# Reshaping a minibinder against a Providencia helix-turn-helix protein

A phenylalanine on one of the target's helices marks this site, its ring lying close to a leucine and a cysteine on an otherwise rather acidic surface. The target is a DNA-binding helix-turn-helix protein from Providencia rustigianii, and its partner is an 82-residue minibinder. All structures and effects here come from computation, not from experiment.

Target sequence: MIFSEAIQTANHLIHLIPILGKNHSRRDYEDAIKLVEYLVEYDPDNPLVEILCEKIDHYEDNAPEFADFNRKLKQCDDAVAVLRTLMDQYNLNTTDFANEIGSRSYVSRILNGERNLSLEHMKKLAERFKLPVTIFIK

Starting binder: MKFKKFSSSSKSSDDLIFLLIVLLKKGAKAYKILKELGFDIKNLKKIGERSNISKEDFEFLIQKVRRIMKVFEKKEEKKEKK

Here is the predicted structure of the unmutated complex.
Amino acid sequence: MIFSEAIQTANHLIHLIPILGKNHSRRDYEDAIKLVEYLVEYDPDNPLVEILCEKIDHYEDNAPEFADFNRKLKQCDDAVAVLRTLMDQYNLNTTDFANEIGSRSYVSRILNGERNLSLEHMKKLAERFKLPVTIFIK
Amino acid sequence: MKFKKFSSSSKSSDDLIFLLIVLLKKGAKAYKILKELGFDIKNLKKIGERSNISKEDFEFLIQKVRRIMKVFEKKEEKKEKK
């Protein structure tokens, strides 16, 4: 491999697709979105798809325009989000978890963030709904 | 009791947000699991129209979720081809 030629080609690519470089404007981000949509439609095996998705995610996680959204997302407990999803999809309410969690009041406090789901709660929920326990964690 | 189903209240908006949040945080693993369980993820746009979430926030969530789904589906196709 000729290193100088590889570096020059990479610099040309960064000129064409600035999100791959260091300085990311909102326009560079918007153009990256369009390019990913094009690639997924017309050349989905292109290795740029995954690379661009990572750069897009990084921009979205760090740009001030998404700060309120990112704050809400970060404040949402993973386990509670899964529990609420299960309740919605199976049409269940707070009285339907006595065997896995406890009383209606205790379940309500977990949903409101006043109490945490324990690992033991997560194991029982995972067993009941045939889910890997790892869906509740992290 | 029976009237707790999808309402146009803030409660309905919260339910939609949590499904999307699970997909965002757990990625392709959650997508496979939710699809196998038969969760209805096909009508996300229609549900968003009845929620309290802003149109911009909902469209942003959908774009992120669609990227996760497309990458997962592409990877599953490669495994089958070997």

The binder's helix 1 runs along the target from F69 to D88, while helix 2 meets target L131 and P132. Helix 4 covers target F69 and offers basic side chains to target D57 and E60. Swaps always refer to binder residues, and each variant is built on the running best, initially the starting design.

## 1. F60Y + R67K

For this binder, F60Y + R67K is predicted to hinder binding severely. In helix 4, F60 rests against target E60, F66 and F69, while R67 forms salt bridges with target D57 and E60. The variant cannot be placed reliably. Burying a hydroxyl or losing arginine's broad charged group could be responsible, but the pair does not separate them.

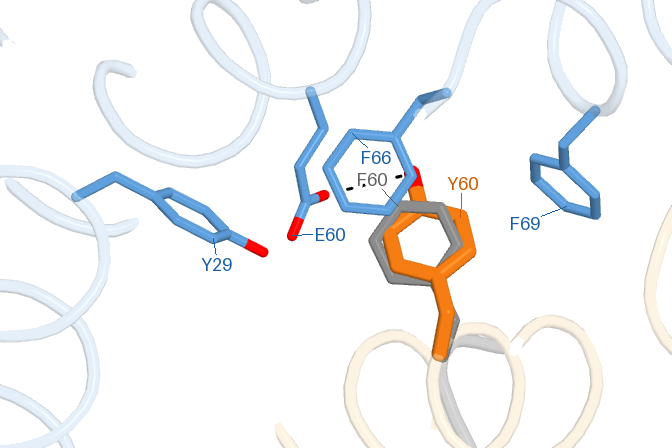
F60Y beside target Y29, E60, F66 and F69, with the old side chain gray, the new one orange and target residues blue. These views use one predicted model apiece and draw its polar contacts as dashes; the discussion ignores those that don't recur across predictions.

## 2. F60L

Against the target, the F60L variant is predicted to perform on par with the running best. Leucine keeps the packing on target F66 and F69 and loses only that on E60. A hydrophobic side chain seems sufficient here even without a ring, though F60 stays.

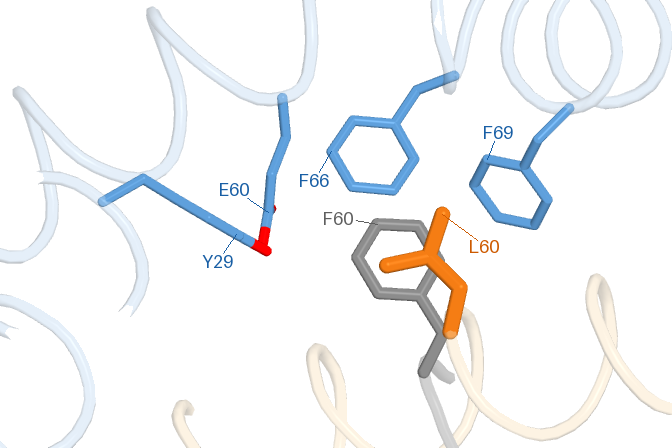
F60L with target Y29, E60, F66 and F69.

## 3. L19K + K64M

When L19K + K64M is introduced, modelled binding is greatly weakened. Helix 1 loses a leucine that lies against target T85, helix 4 loses the charge that pairs with target D57 and E60, and no dependable complex emerges. Either swap could plausibly do the damage.

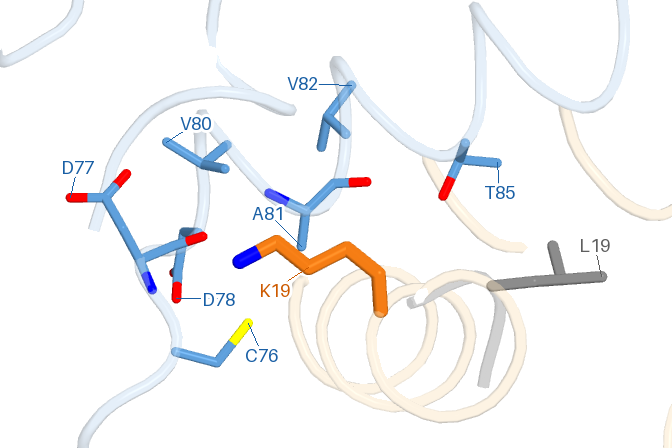
L19K, laid onto the earlier design's pose, near target A81, V82 and T85.

## 4. D15N + I21M

Incorporating D15N + I21M is expected to boost affinity greatly, and this becomes the running best. In helix 1, D15 sits close to the like charge of target D88. Neutral asparagine instead hydrogen-bonds to D88, leans on target R84 and bonds through its backbone to target T85. The longer M21 keeps isoleucine's contacts with target L73 and C76 and also reaches F69 and K72.

The binder shifts. Its F3 now meets target T85, and the backbones of K4 and K5 bond to target Q89, while F18 leaves target A81 and R84, and V22 leaves target V82. Relieved repulsion and wider packing are both reasonable explanations, but neither swap is tested alone.

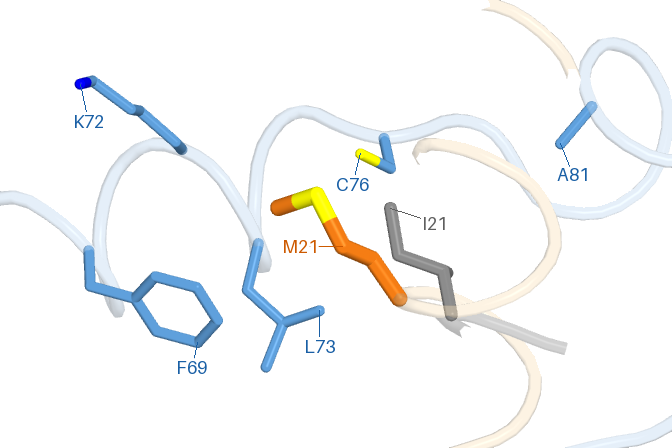
I21M among target F69, K72, L73 and C76.

## 5. K4E + K5H

K4E + K5H, compared with the running best, is predicted to reduce affinity. The binder's N-terminal loop loses its hydrogen bonds to target Q89 and the D88 backbone: E4 makes no lasting contact, and H5 only grazes Q89. Binder M1 gains target L86, but removing positive charge near an acidic surface may unsettle the loop.

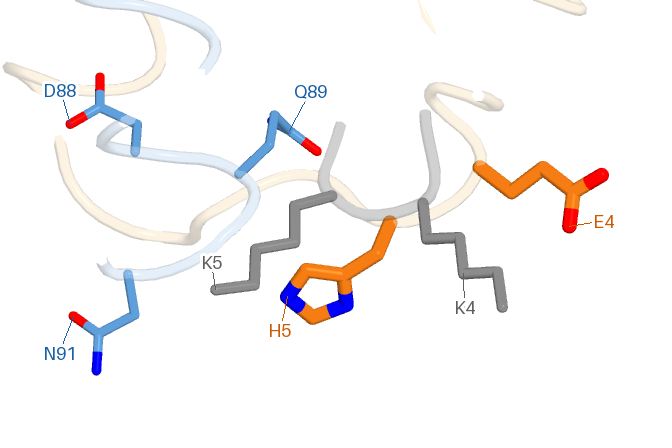
K4E + K5H near target D88, Q89 and N91.

## 6. L23K + K26L

For this binder, L23K + K26L sharply hinders predicted binding. Both original helix 1 residues lie against target I135, and K26 also hydrogen-bonds to the backbone of target T134 and I137. The variant has no trustworthy pose, perhaps because it puts charge at a hydrophobic contact while removing a hydrogen-bond donor.

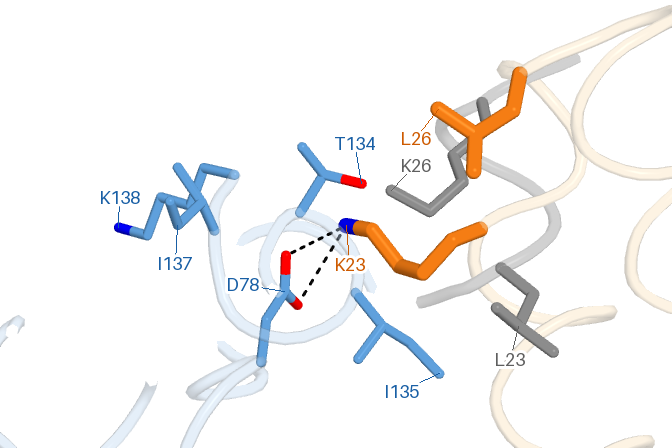
L23K + K26L with target D78, T134, I135 and I137.

## 7. K29L

The K29L variant is computed to perform worse than the running best. In helix 2, K29 has no stable partner, whereas leucine settles against target P132 and T134. Elsewhere, binder L24 gains target F69 and K26 pairs with target D78, but K5 loses its hold on target Q89 and M21 leaves target C76. The new packing may cost more than it returns.

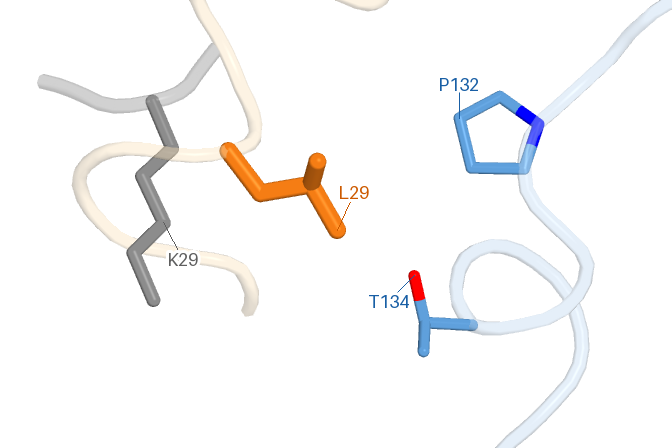
K29L beside target P132 and T134.

## 8. L19I

When L19I is introduced, predicted binding is greatly weakened. Leucine fits against target V82 and T85, yet its isomer yields no reliable placement. Since hydrophobicity hardly changes, shape is the likely issue: isoleucine branches next to the backbone and may crowd this face of helix 1.

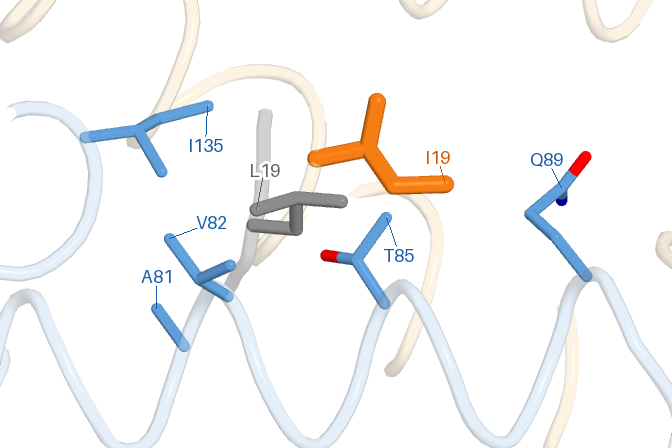
L19I with target A81, V82, T85 and I135.

## 9. L19F

Incorporating L19F is not expected to alter affinity appreciably, so L19 stays. The ring keeps target V82 and T85 and extends to I135, while binder I33 loses I135 and M21 loses target C76, alongside gains elsewhere. Position 19 apparently accepts extra bulk if, as in leucine, the branching lies farther from the backbone.

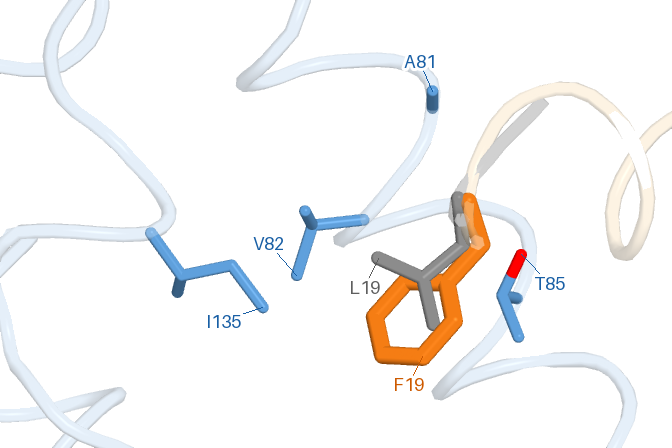
L19F with target A81, V82, T85 and I135.

## 10. S12V

S12V is predicted to enhance affinity and is carried forward into the running best. Serine and valine both rest on target D88 from helix 1. Neighbouring binder K11 now forms a salt bridge with D88, although R67 loses contact with target I56. The benefit may be indirect, with valine helping to position the lysine.

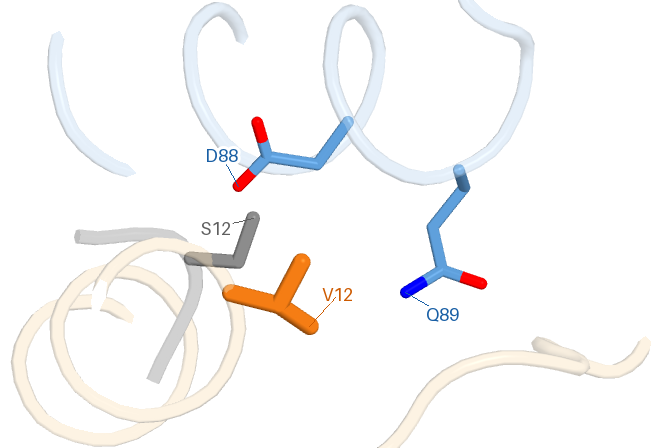
S12V beside target D88 and Q89.

## 11. M1F + K70L

For this binder, M1F + K70L is predicted to hinder binding strongly. Glancing contacts become firmer ones, with N-terminal F1 on target Y90 and L131, and L70 of helix 4 on target V40. Binder R67 regains target I56, while K78 loses its packing against target D45. These contacts do not explain so large a setback.

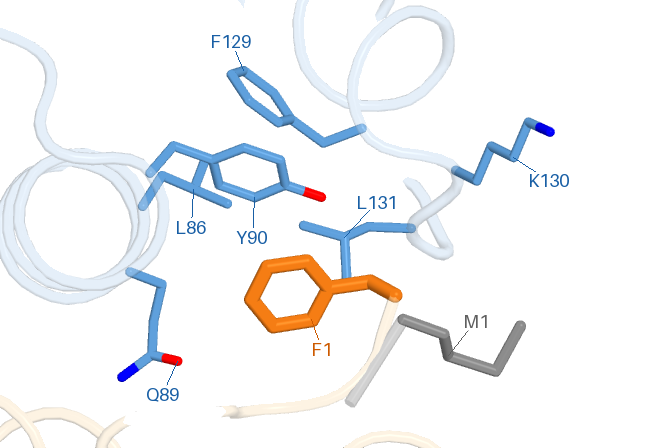
M1F among target L86, Y90, F129 and L131.

## 12. K26L + E36Q

The K26L + E36Q variant is modelled as performing far worse than the running best. Leucine cannot donate lysine's hydrogen bonds to the backbone of target T134 and I137, and it only brushes that segment. In helix 2, Q36 gains a bond to the backbone of target K130, but the N-terminal loop loses contacts with target T85, D88 and Q89. Both variants containing K26L fare badly, which casts suspicion on it without isolating it.

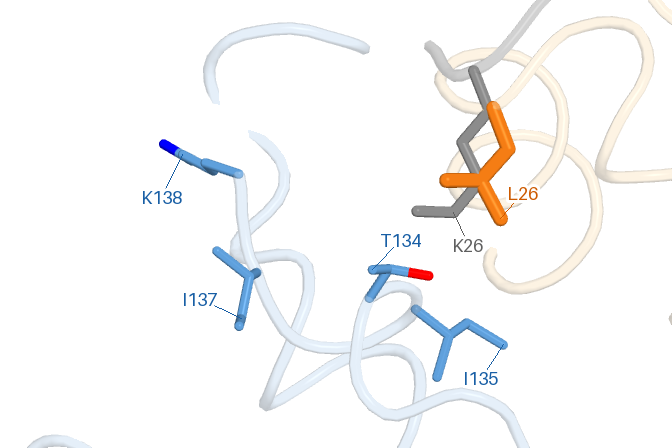
K26L near target T134, I135, I137 and K138.

## 13. E36D

When E36D is introduced, computed binding is essentially unchanged, and E36 stays. Glutamate only skims target P132, and the shorter aspartate has no consistent contact, so there is probably little to lose. Binder F18 picks up target V80 and A81 without evident benefit.

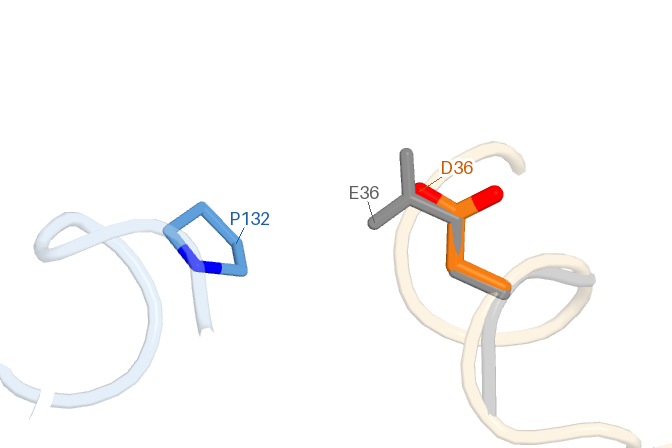
E36D beside target P132.

## 14. L37K + Q63R

Incorporating L37K + Q63R is expected to reduce affinity greatly. Both original residues touch the target only lightly. In helix 2, K37 now lies along target K130 and L131 and bonds to the K130 backbone, while R63 in helix 4 reaches target I33. The binder shifts, gaining helix 1 contacts but pulling F3 and K4 away from target Q89, and F3 from target T85. That loosened loop may outweigh the gains.

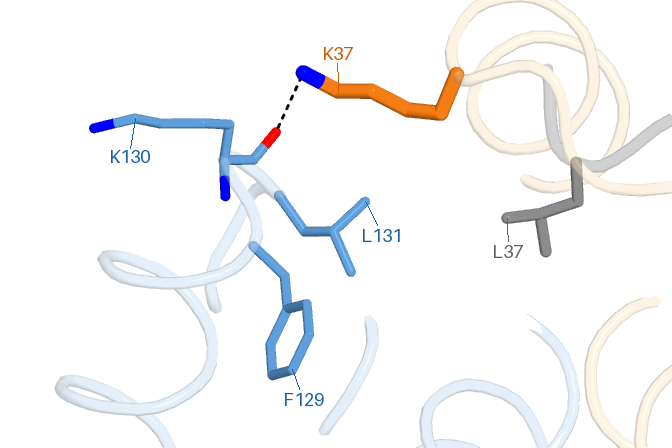
L37K with target F129, K130 and L131, the old binder laid onto the new pose.

## 15. K78E

K78E, compared with the running best, is predicted to preserve affinity, and it is not kept. The helix 4 side chain still touches target D45, but a salt bridge becomes a pairing of like charges. Tolerating that reversal suggests that this bridge, near the binder's C-terminus, contributes little.

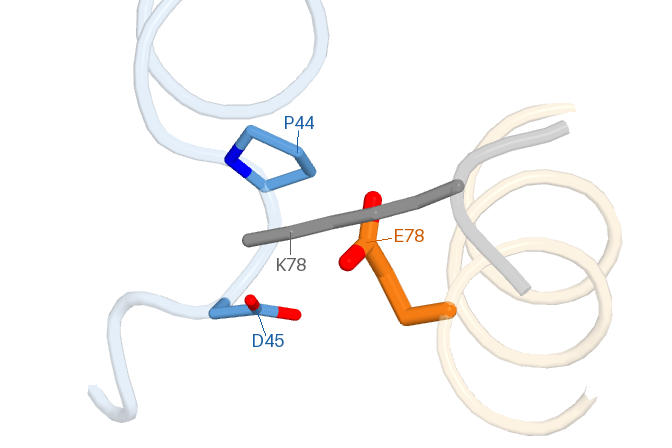
K78E beside target P44 and D45.

## 16. I33V

For this binder, I33V greatly hinders modelled binding. Both side chains contact target P132 and I135 from helix 2, so the partners alone offer no explanation. Valine is one carbon smaller and may fill the space less snugly.

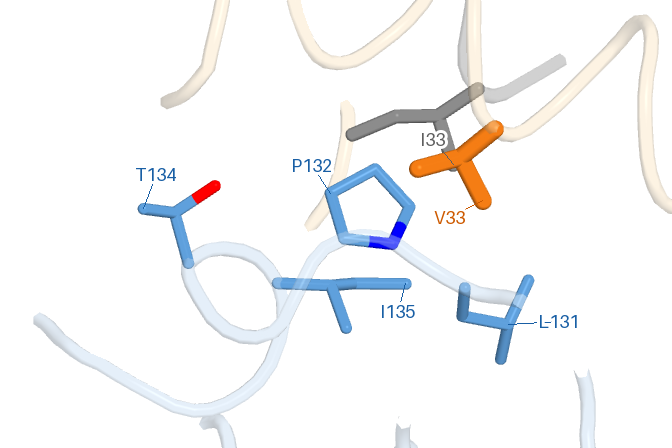
I33V with target L131, P132, T134 and I135.

## 17. K5E + L61Y

The K5E + L61Y variant is predicted to perform far worse than the running best, with no convincing pose. Binder K5 normally bonds to target Q89 and the D88 backbone, while L61 in helix 4 sits on target F69. Glutamate may be repelled by D88, and tyrosine may be too large beside F69. Either could be responsible.

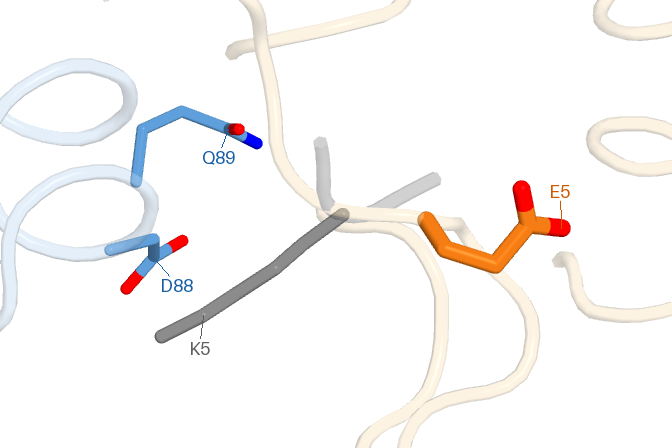
K5E, laid onto the earlier design's pose, near target D88 and Q89.

## 18. K11R

When K11R is introduced, predicted binding is left essentially unchanged, and K11 stays. Arginine makes the same salt bridge from helix 1 to target D88, suggesting that either positive side chain serves.

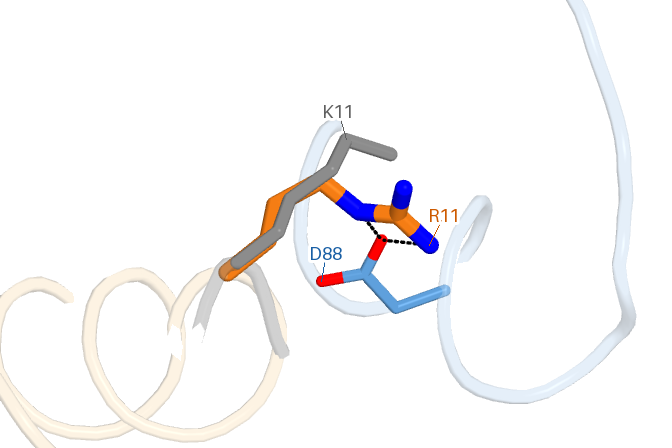
K11R beside target D88.

## What this target wants

The best design overall carries S12V + D15N + I21M. It has a confidently modelled interface and is predicted to bind far better than the start.

Final binder: MKFKKFSSSSKVSDNLIFLLMVLLKKGAKAYKILKELGFDIKNLKKIGERSNISKEDFEFLIQKVRRIMKVFEKKEEKKEKK

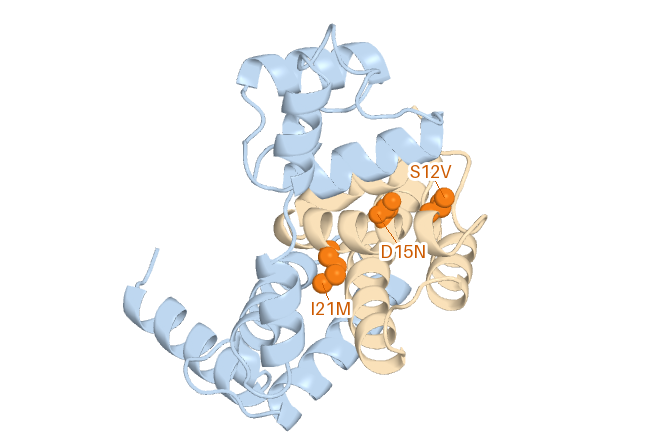
The final complex, with the target pale blue, the binder pale orange and the side chains that differ from the start as orange spheres.

Around target D88 and Q89, the predictions favor neutral or positive binder residues: asparagine at 15, valine at 12, lysine or arginine at 11, and a loop that keeps the backbone bonds of K4 and K5. Over the patch around target F69, they favor hydrophobic cover from methionine at 21, phenylalanine or leucine at 60, and leucine at 61. The support for N15 and M21 is joint.

Binder position 19 suits leucine or phenylalanine against target V82 and T85. The target's C-terminal segment appears to want isoleucine at binder position 33 and, less certainly, a hydrogen-bonding lysine at 26. Binder K64 and R67 complement the acidic patch at target D57 and E60, though each is changed only alongside another swap. Positions 36 and 78 look more forgiving.

The predictions argue against isoleucine at 19, valine at 33, leucine at 29 and probably acidic residues at 4 and 5. They also caution against adding contacts at the rim, which here often comes with the loss of existing ones elsewhere.